# Minibinder edits against a RusA family endodeoxyribonuclease

Target, the RusA family crossover junction endodeoxyribonuclease from Actinotignum urinale: MSEQSLAFVVEGVPQAQGSMKSFGRGRVVHSNPKLTAWRTKVLAKAVSEARTQKWNPRPDTPLKVTAYFFFERPKHTKYGAYPAGKPDLDKLQRAIGDALSPKYGTKIIADDARIVQWRAKKYWVNTGGKPGVYIEIETLEN

Starting binder: MSERELYRAALRLLREAAEDPRDGVEFYRRRLRDPEDRRRAIEFIRLYLPPEIIRAFEEYLRSQ

A model of the two together, with the target as the first chain:
Amino acid sequence: MSEQSLAFVVEGVPQAQGSMKSFGRGRVVHSNPKLTAWRTKVLAKAVSEARTQKWNPRPDTPLKVTAYFFFERPKHTKYGAYPAGKPDLDKLQRAIGDALSPKYGTKIIADDARIVQWRAKKYWVNTGGKPGVYIEIETLEN
Amino acid sequence: MSERELYRAALRLLREAAEDPRDGVEFYRRRLRDPEDRRRAIEFIRLYLPPEIIRAFEEYLRSQ
């Protein structure tokens, strides 16, 4: 019965998580600095809003995440109503999940494995608007 | 409504209108009573949602 939600917008150009494959012995591919900055910004906003919105679910609670990504339309693009180019939507979602469940420090979600349902979209932001992401995290009844 | 409450209402309006402009209008009418709060919520979603979605929202609002 104790359902919780957390919602916020993060301004900035959304960054996609690149493929991270182990090359044996746990070696990790060098990360994109823009991605690191983006994930840090996402987490910082989430932590701030979690406090004011009293977000504190049990660590094993299943979650639904809604993520709407807003991109500035380039002056010259072959795409119409939707930003159907890079970055890939699933990689944008991966970056959000990773940002909210950092290995060290404050976790907004205990583990991105808790996300059992996604709703995600990419949009061209309105003229004069701001690139960013709308994020909503909801607990689901277990 | 307080600044924090309006922010949360504007976020909800953004989510609802993004999913379905009709649901956005229903939320708008039910949960936003003060004219200034209504104006600020609309300005907020205009920062993000595509013009076509905003247009559909506004058209549905007028038809109700």

All structures and binding outcomes here are predictions from modelled interfaces, not measurements.

## Helix 3, the following loop and helix 1

The first mutant combined R to E at position 12 with Y to W at position 48, and it was predicted to bind better than the starting design. In helix 3, Y48 had rested against target V9 and F70. The larger indole kept both and also reached target E11, P131 and G132. Position 12 had no stable contact before or after, so wider coverage by W48 was the likelier cause, though untested alone. This mutant became the template.

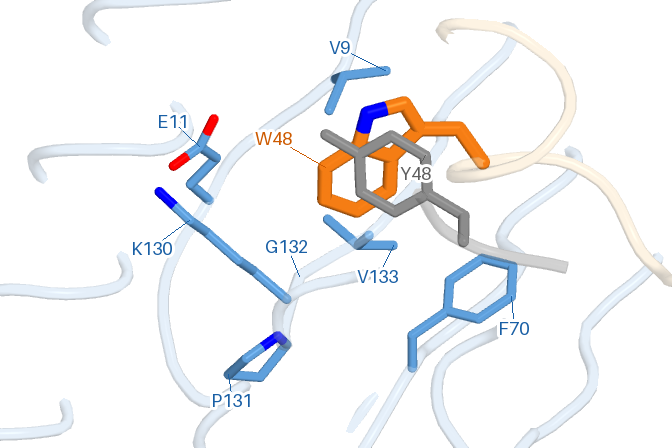
Y to W at position 48, with the old side chain gray, the new one orange and target residues, including V9, E11 and F70, blue. Each close-up shows one of several predicted models, with close polar atoms joined by dashes; a bond that most other predictions lack is treated as absent in the text.

With P to Q at position 51, predicted affinity was lower than the template's. The proline had lain against target Y123, whereas glutamine met target N126, and binder W48 lost target P131. Proline often suits the start of a helix, here helix 4, and its rigidity may have held this corner in place.

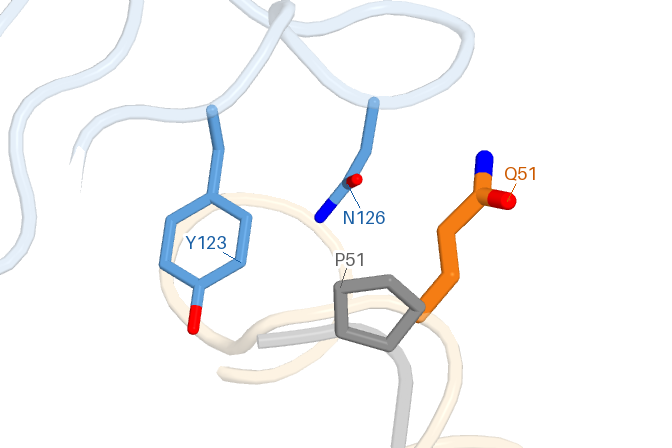
P to Q at position 51, with target Y123 and N126.

L to K at position 14, together with L to S at position 49, gave a poorer predicted binder. Lysine still lay against target Y134, as leucine had. In the loop, serine kept the backbone hydrogen bond to target N126 but lost the contact with target Y68. Both edits put polar groups where leucine had met an aromatic ring, which probably suited these surfaces less.

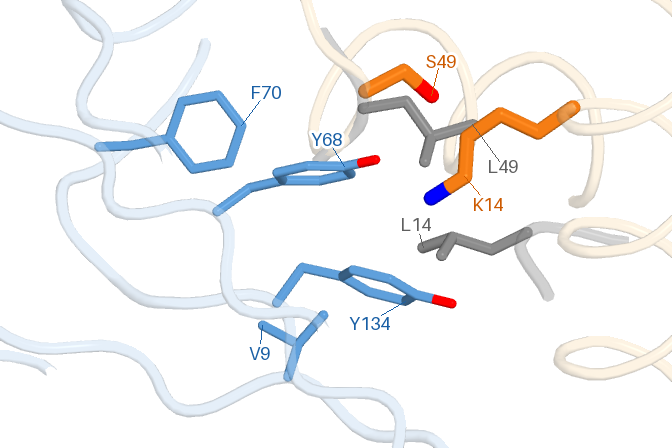
L to K at position 14 and L to S at position 49, with target V9, Y68, F70 and Y134.

## Helix 1

A mutant with R to M at position 8 and E to I at position 16 outperformed the template in silico. The binder shifted, and position 8 moved from target T52 to Q53, while position 16 still had no lasting contact. Binder R4 gained a salt bridge to target E49, and binder L11 reached target Y134, although binder Y7 and R15 lost hydrogen bonds. The new seating may explain the gain, but neither edit was isolated. Both were carried into the new template.

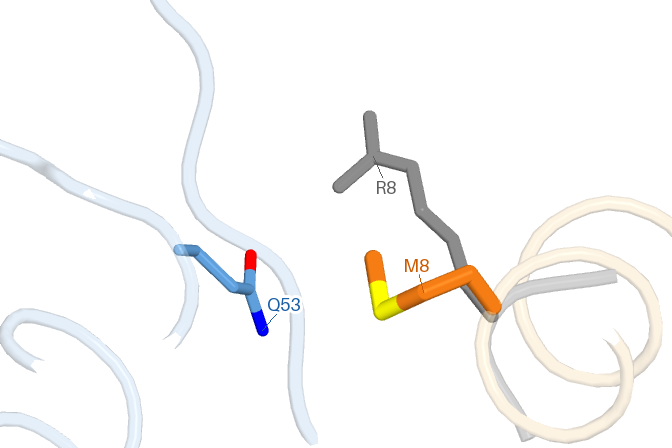
R to M at position 8 beside target Q53, with the old binder laid onto the new pose.

E to Q at position 19 left the design less likely to bind, by the model. The glutamate had hydrogen-bonded to target Y68 and formed a salt bridge with target R119. Glutamine held neither, and neighbouring binder A18 lost target Y68 too. Since the two side chains are nearly the same size, the negative charge appeared to matter.

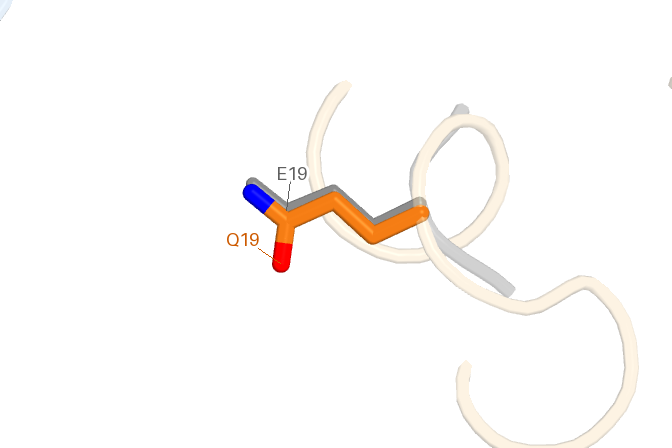
E to Q at position 19, with the old binder laid onto the new pose and no target residue close enough to draw.

## Around the loop between helices 3 and 4

Pairing W to L at position 48 with P to Y at position 50 produced a far poorer predicted binder. The model could no longer place it reliably. W48 had spanned target V9, E11, F70 and G132, and P50 had met target Y123. Leucine offers less surface and tyrosine frees the loop's backbone, so either could have been responsible.

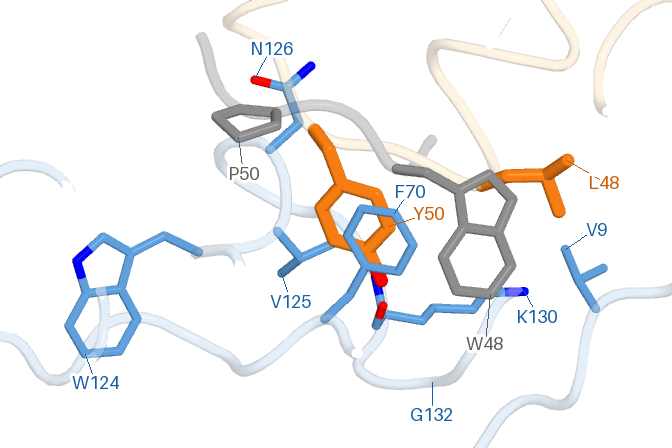
W to L at position 48 and P to Y at position 50, laid onto the earlier pose, with target V9, F70 and N126.

Predicted affinity was also far lower after R to Q at position 4 and L to P at position 49, and the binder's placement became uncertain. R4 had paired with target E49, while binder L49 had touched target F70. Glutamine cannot form that salt bridge, and proline may have distorted the loop beside binder W48.

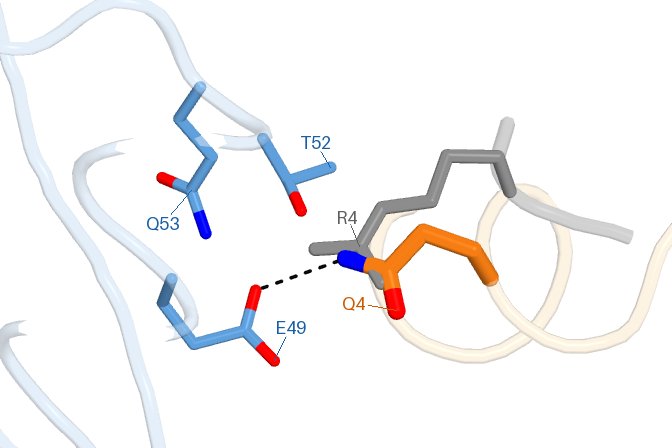
R to Q at position 4, with target E49, T52 and Q53.

The mutant carrying L to G at position 47 and P to K at position 51 was predicted to bind far worse. L47 had only grazed target V125, G129 and K130. Glycine made a backbone hydrogen bond to target N126, but binder W48 lost its own, and binder L49 left target F70. Lysine merely brushed N126, where proline had sat in this template. A looser backbone could have disturbed the whole segment.

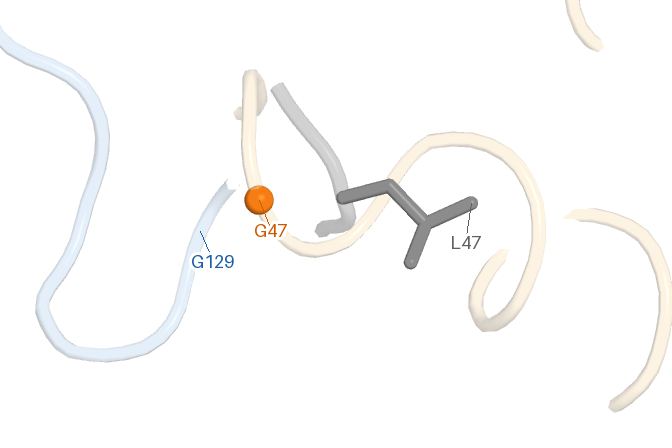
L to G at position 47, with target G129.

## Both sides of the target's sheet

E to S at position 19 with E to A at position 52 underperformed the template by a wide margin in silico. Serine lost the glutamate's links to target Y68 and R119, and alanine lost a faint contact with target A81. Binder A18 also came away from target Y123, and binder W48 lost its hydrogen bond to target N126, suggesting that the disturbance spread.

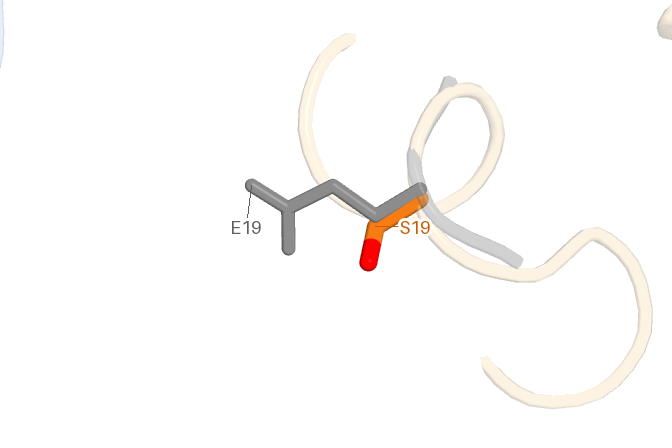
E to S at position 19, with the old binder laid onto the new pose and no target residue near enough to show.

For M to R at position 8 plus L to V at position 11, predicted affinity was lower. The binder shifted, position 8 returned from target Q53 to T52, and binder R4 lost its salt bridge. L11 had covered target A7, F8 and Y134, but the shorter valine reached only A7. Either the reseating or the thinner hydrophobic contact could account for the result.

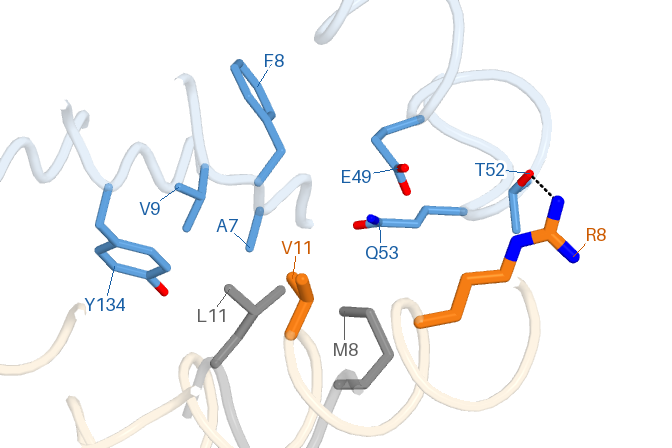
M to R at position 8 and L to V at position 11, with target A7, F8, T52, Q53 and Y134.

A to W at position 18, alongside W to F at position 48, made the design far less likely to bind, by the model. No dependable binding geometry emerged. A18 had sat close to target Y68 and Y123, where tryptophan may not fit, and phenylalanine would probably cover less of the patch around target V9 and F70.

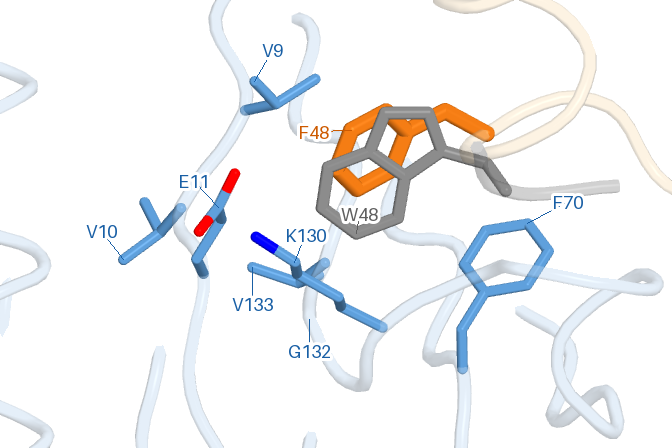
W to F at position 48, with target V9, E11, F70 and G132.

On its own, E to S at position 19 was predicted to bind worse. The links to target Y68 and R119 disappeared again, and binder L11 and R15 lost target Y134. The drop was smaller than when E to A at position 52 came with it, so that edit probably carried a cost, which its faint contact did not explain.

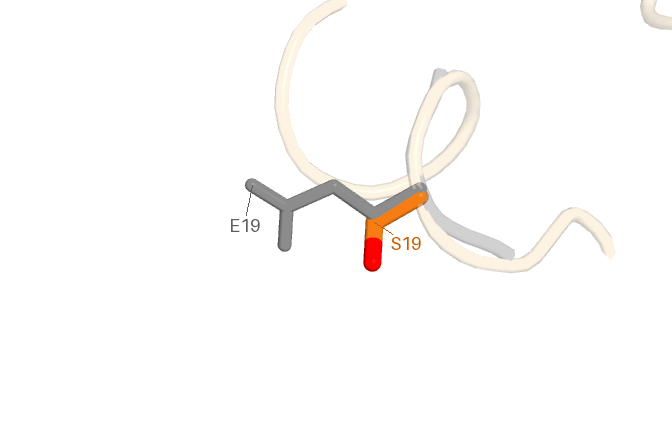
E to S at position 19, with the old binder laid onto the new pose and no target residue within drawing range.

Combining A to E at position 18 with F to Y at position 44 gave a poorer predicted binder. E18 formed a hydrogen bond to target Y68 and a salt bridge with target R119, but it lay near the like charge of target E136 and lost alanine's hold on target Y123. The binder shifted, and its E19 lost the hydrogen bond to Y68, so the new glutamate seemingly competed with the old. Y44 also lost phenylalanine's contact with target V9.

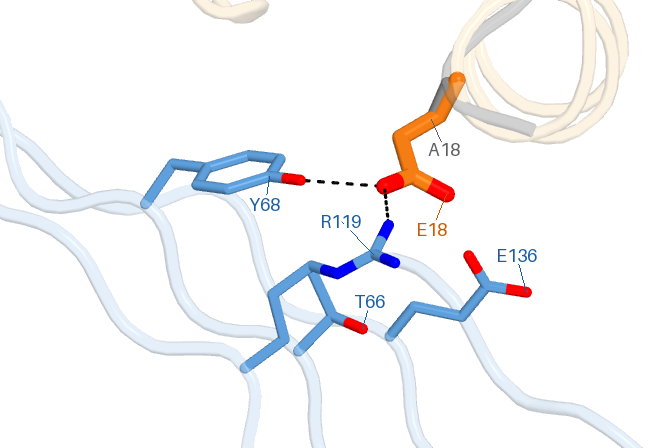
A to E at position 18, with the old binder laid onto the new pose, near target Y68, R119 and E136.

## The target's N126 loop and binder helix 2

A mutant bearing L to Y at position 47 and P to F at position 51 was predicted to bind far worse. Tyrosine settled against target G129, which leucine had only skimmed, and F51 made a backbone hydrogen bond to target N126. Binder A18 lost side-chain contact with target Y123. These small changes did not explain so large a drop, though losing the proline may have contributed.

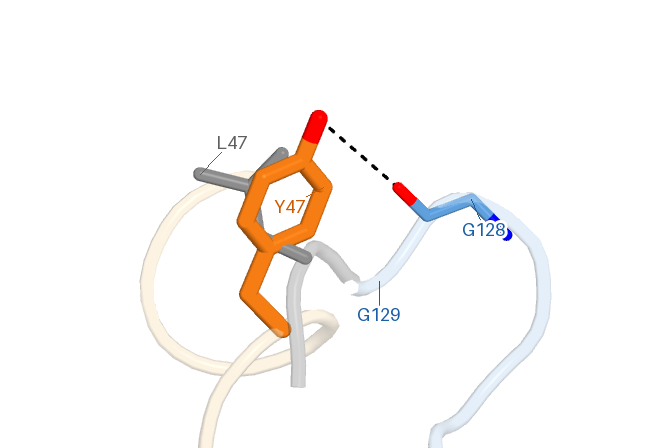
L to Y at position 47, with target G128 and G129.

With Y to L at position 28, predicted affinity was higher. Neither residue at this helix 2 position held any contact with the target, but binder E19 gained a salt bridge to target K121. The effect was presumably indirect, perhaps through the way the binder's helices fitted together. This mutant became the template.

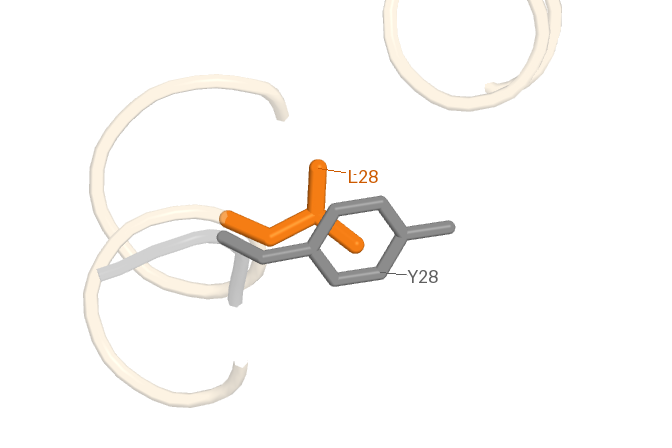
Y to L at position 28, with no target residue close enough to draw.

## Helix 1 and the region around position 48

Y to F at position 7 with L to I at position 11 was far less likely to bind, by the model, which found no convincing placement for it. Y7 had lightly touched target F8, V9, K45 and E49, and L11 had covered target A7, F8 and Y134. Even these conservative edits removed a hydroxyl and moved a side-chain branch, and either may have spoiled a close fit.

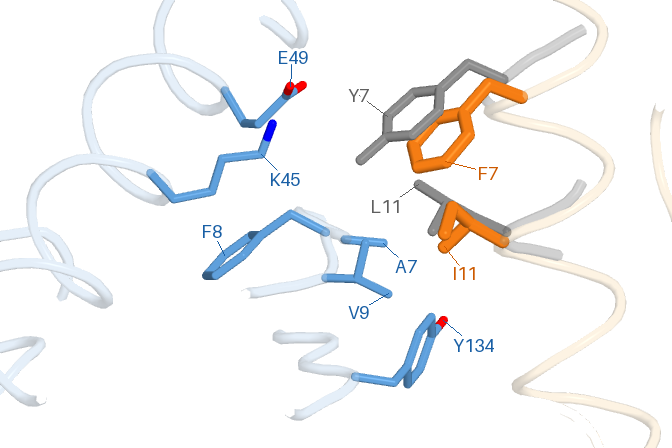
Y to F at position 7 and L to I at position 11, laid onto the earlier pose, with target A7, F8, V9, K45, E49 and Y134.

E to Y at position 19 and P to H at position 51 together yielded a far poorer predicted binder. Y19 kept none of the glutamate's links to target Y68, R119 and K121, fitting the apparent need for an acid there. Histidine met target Y82 and Y123 in place of N126, while binder A18 lost Y123.

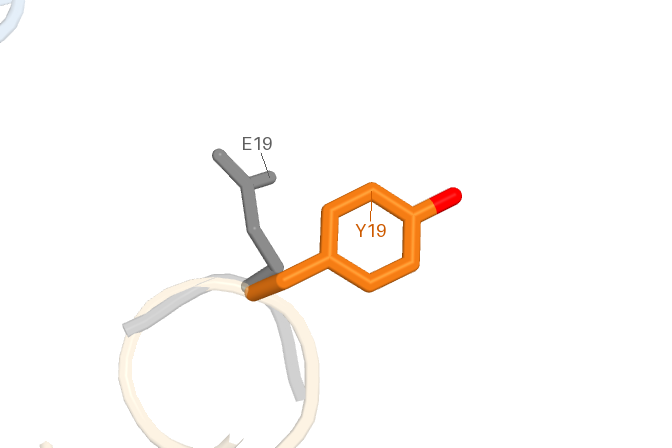
E to Y at position 19, with the old binder laid onto the new pose and no target residue close enough to show.

The combination of Y to F at position 7 and W to S at position 48 underperformed heavily in silico and could not be positioned with confidence. Serine is too small to cover target V9, E11, F70 and G132 as tryptophan had. However, both mutants containing binder F7 lost a reliable placement, so the missing hydroxyl may also have mattered.

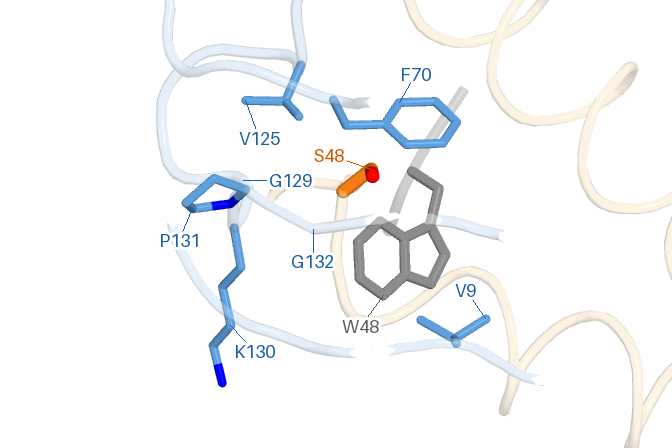
W to S at position 48, with target V9, F70, P131 and G132.

## What the predictions favor

The best design was the template that emerged from Y to L at position 28, also carrying M8, E12, I16 and W48. It was predicted to bind far better than the start, with a confidently modelled interface.

Final binder: MSERELYMAALELLRIAAEDPRDGVEFLRRRLRDPEDRRRAIEFIRLWLPPEIIRAFEEYLRSQ

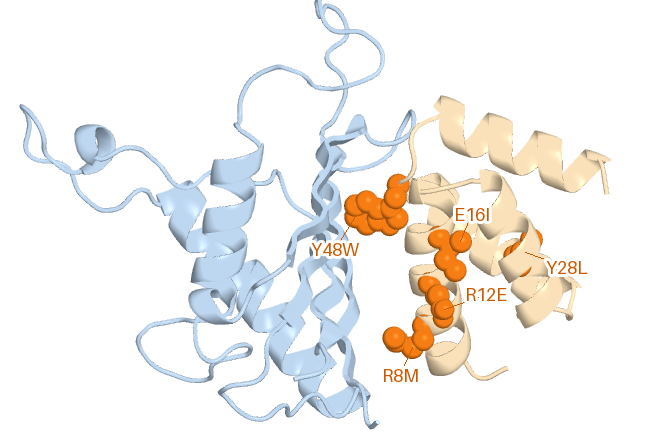
The final complex, with the target pale blue, the binder pale orange and side chains that differ from the start as orange spheres.

The clearest single-edit evidence favored glutamate at binder position 19, facing target Y68, R119 and K121, and proline at position 51, beside target N126. Leucine at position 28 was preferred to tyrosine despite lying away from the target.

Paired edits gave less certain support for the rest. The predictions favored tryptophan at position 48 over the patch around target V9 and F70, with binder F44, L47, L49 and P50 retained nearby. Along helix 1, they favored leucines at positions 11 and 14 against target Y134, a small alanine at 18 by target Y68 and Y123, arginine at 4 opposite target E49, tyrosine at 7 and methionine at 8.

By these predictions, the things to avoid were removing the charge at binder position 19, shrinking position 48, crowding position 18 and adding or removing prolines at positions 49 to 51.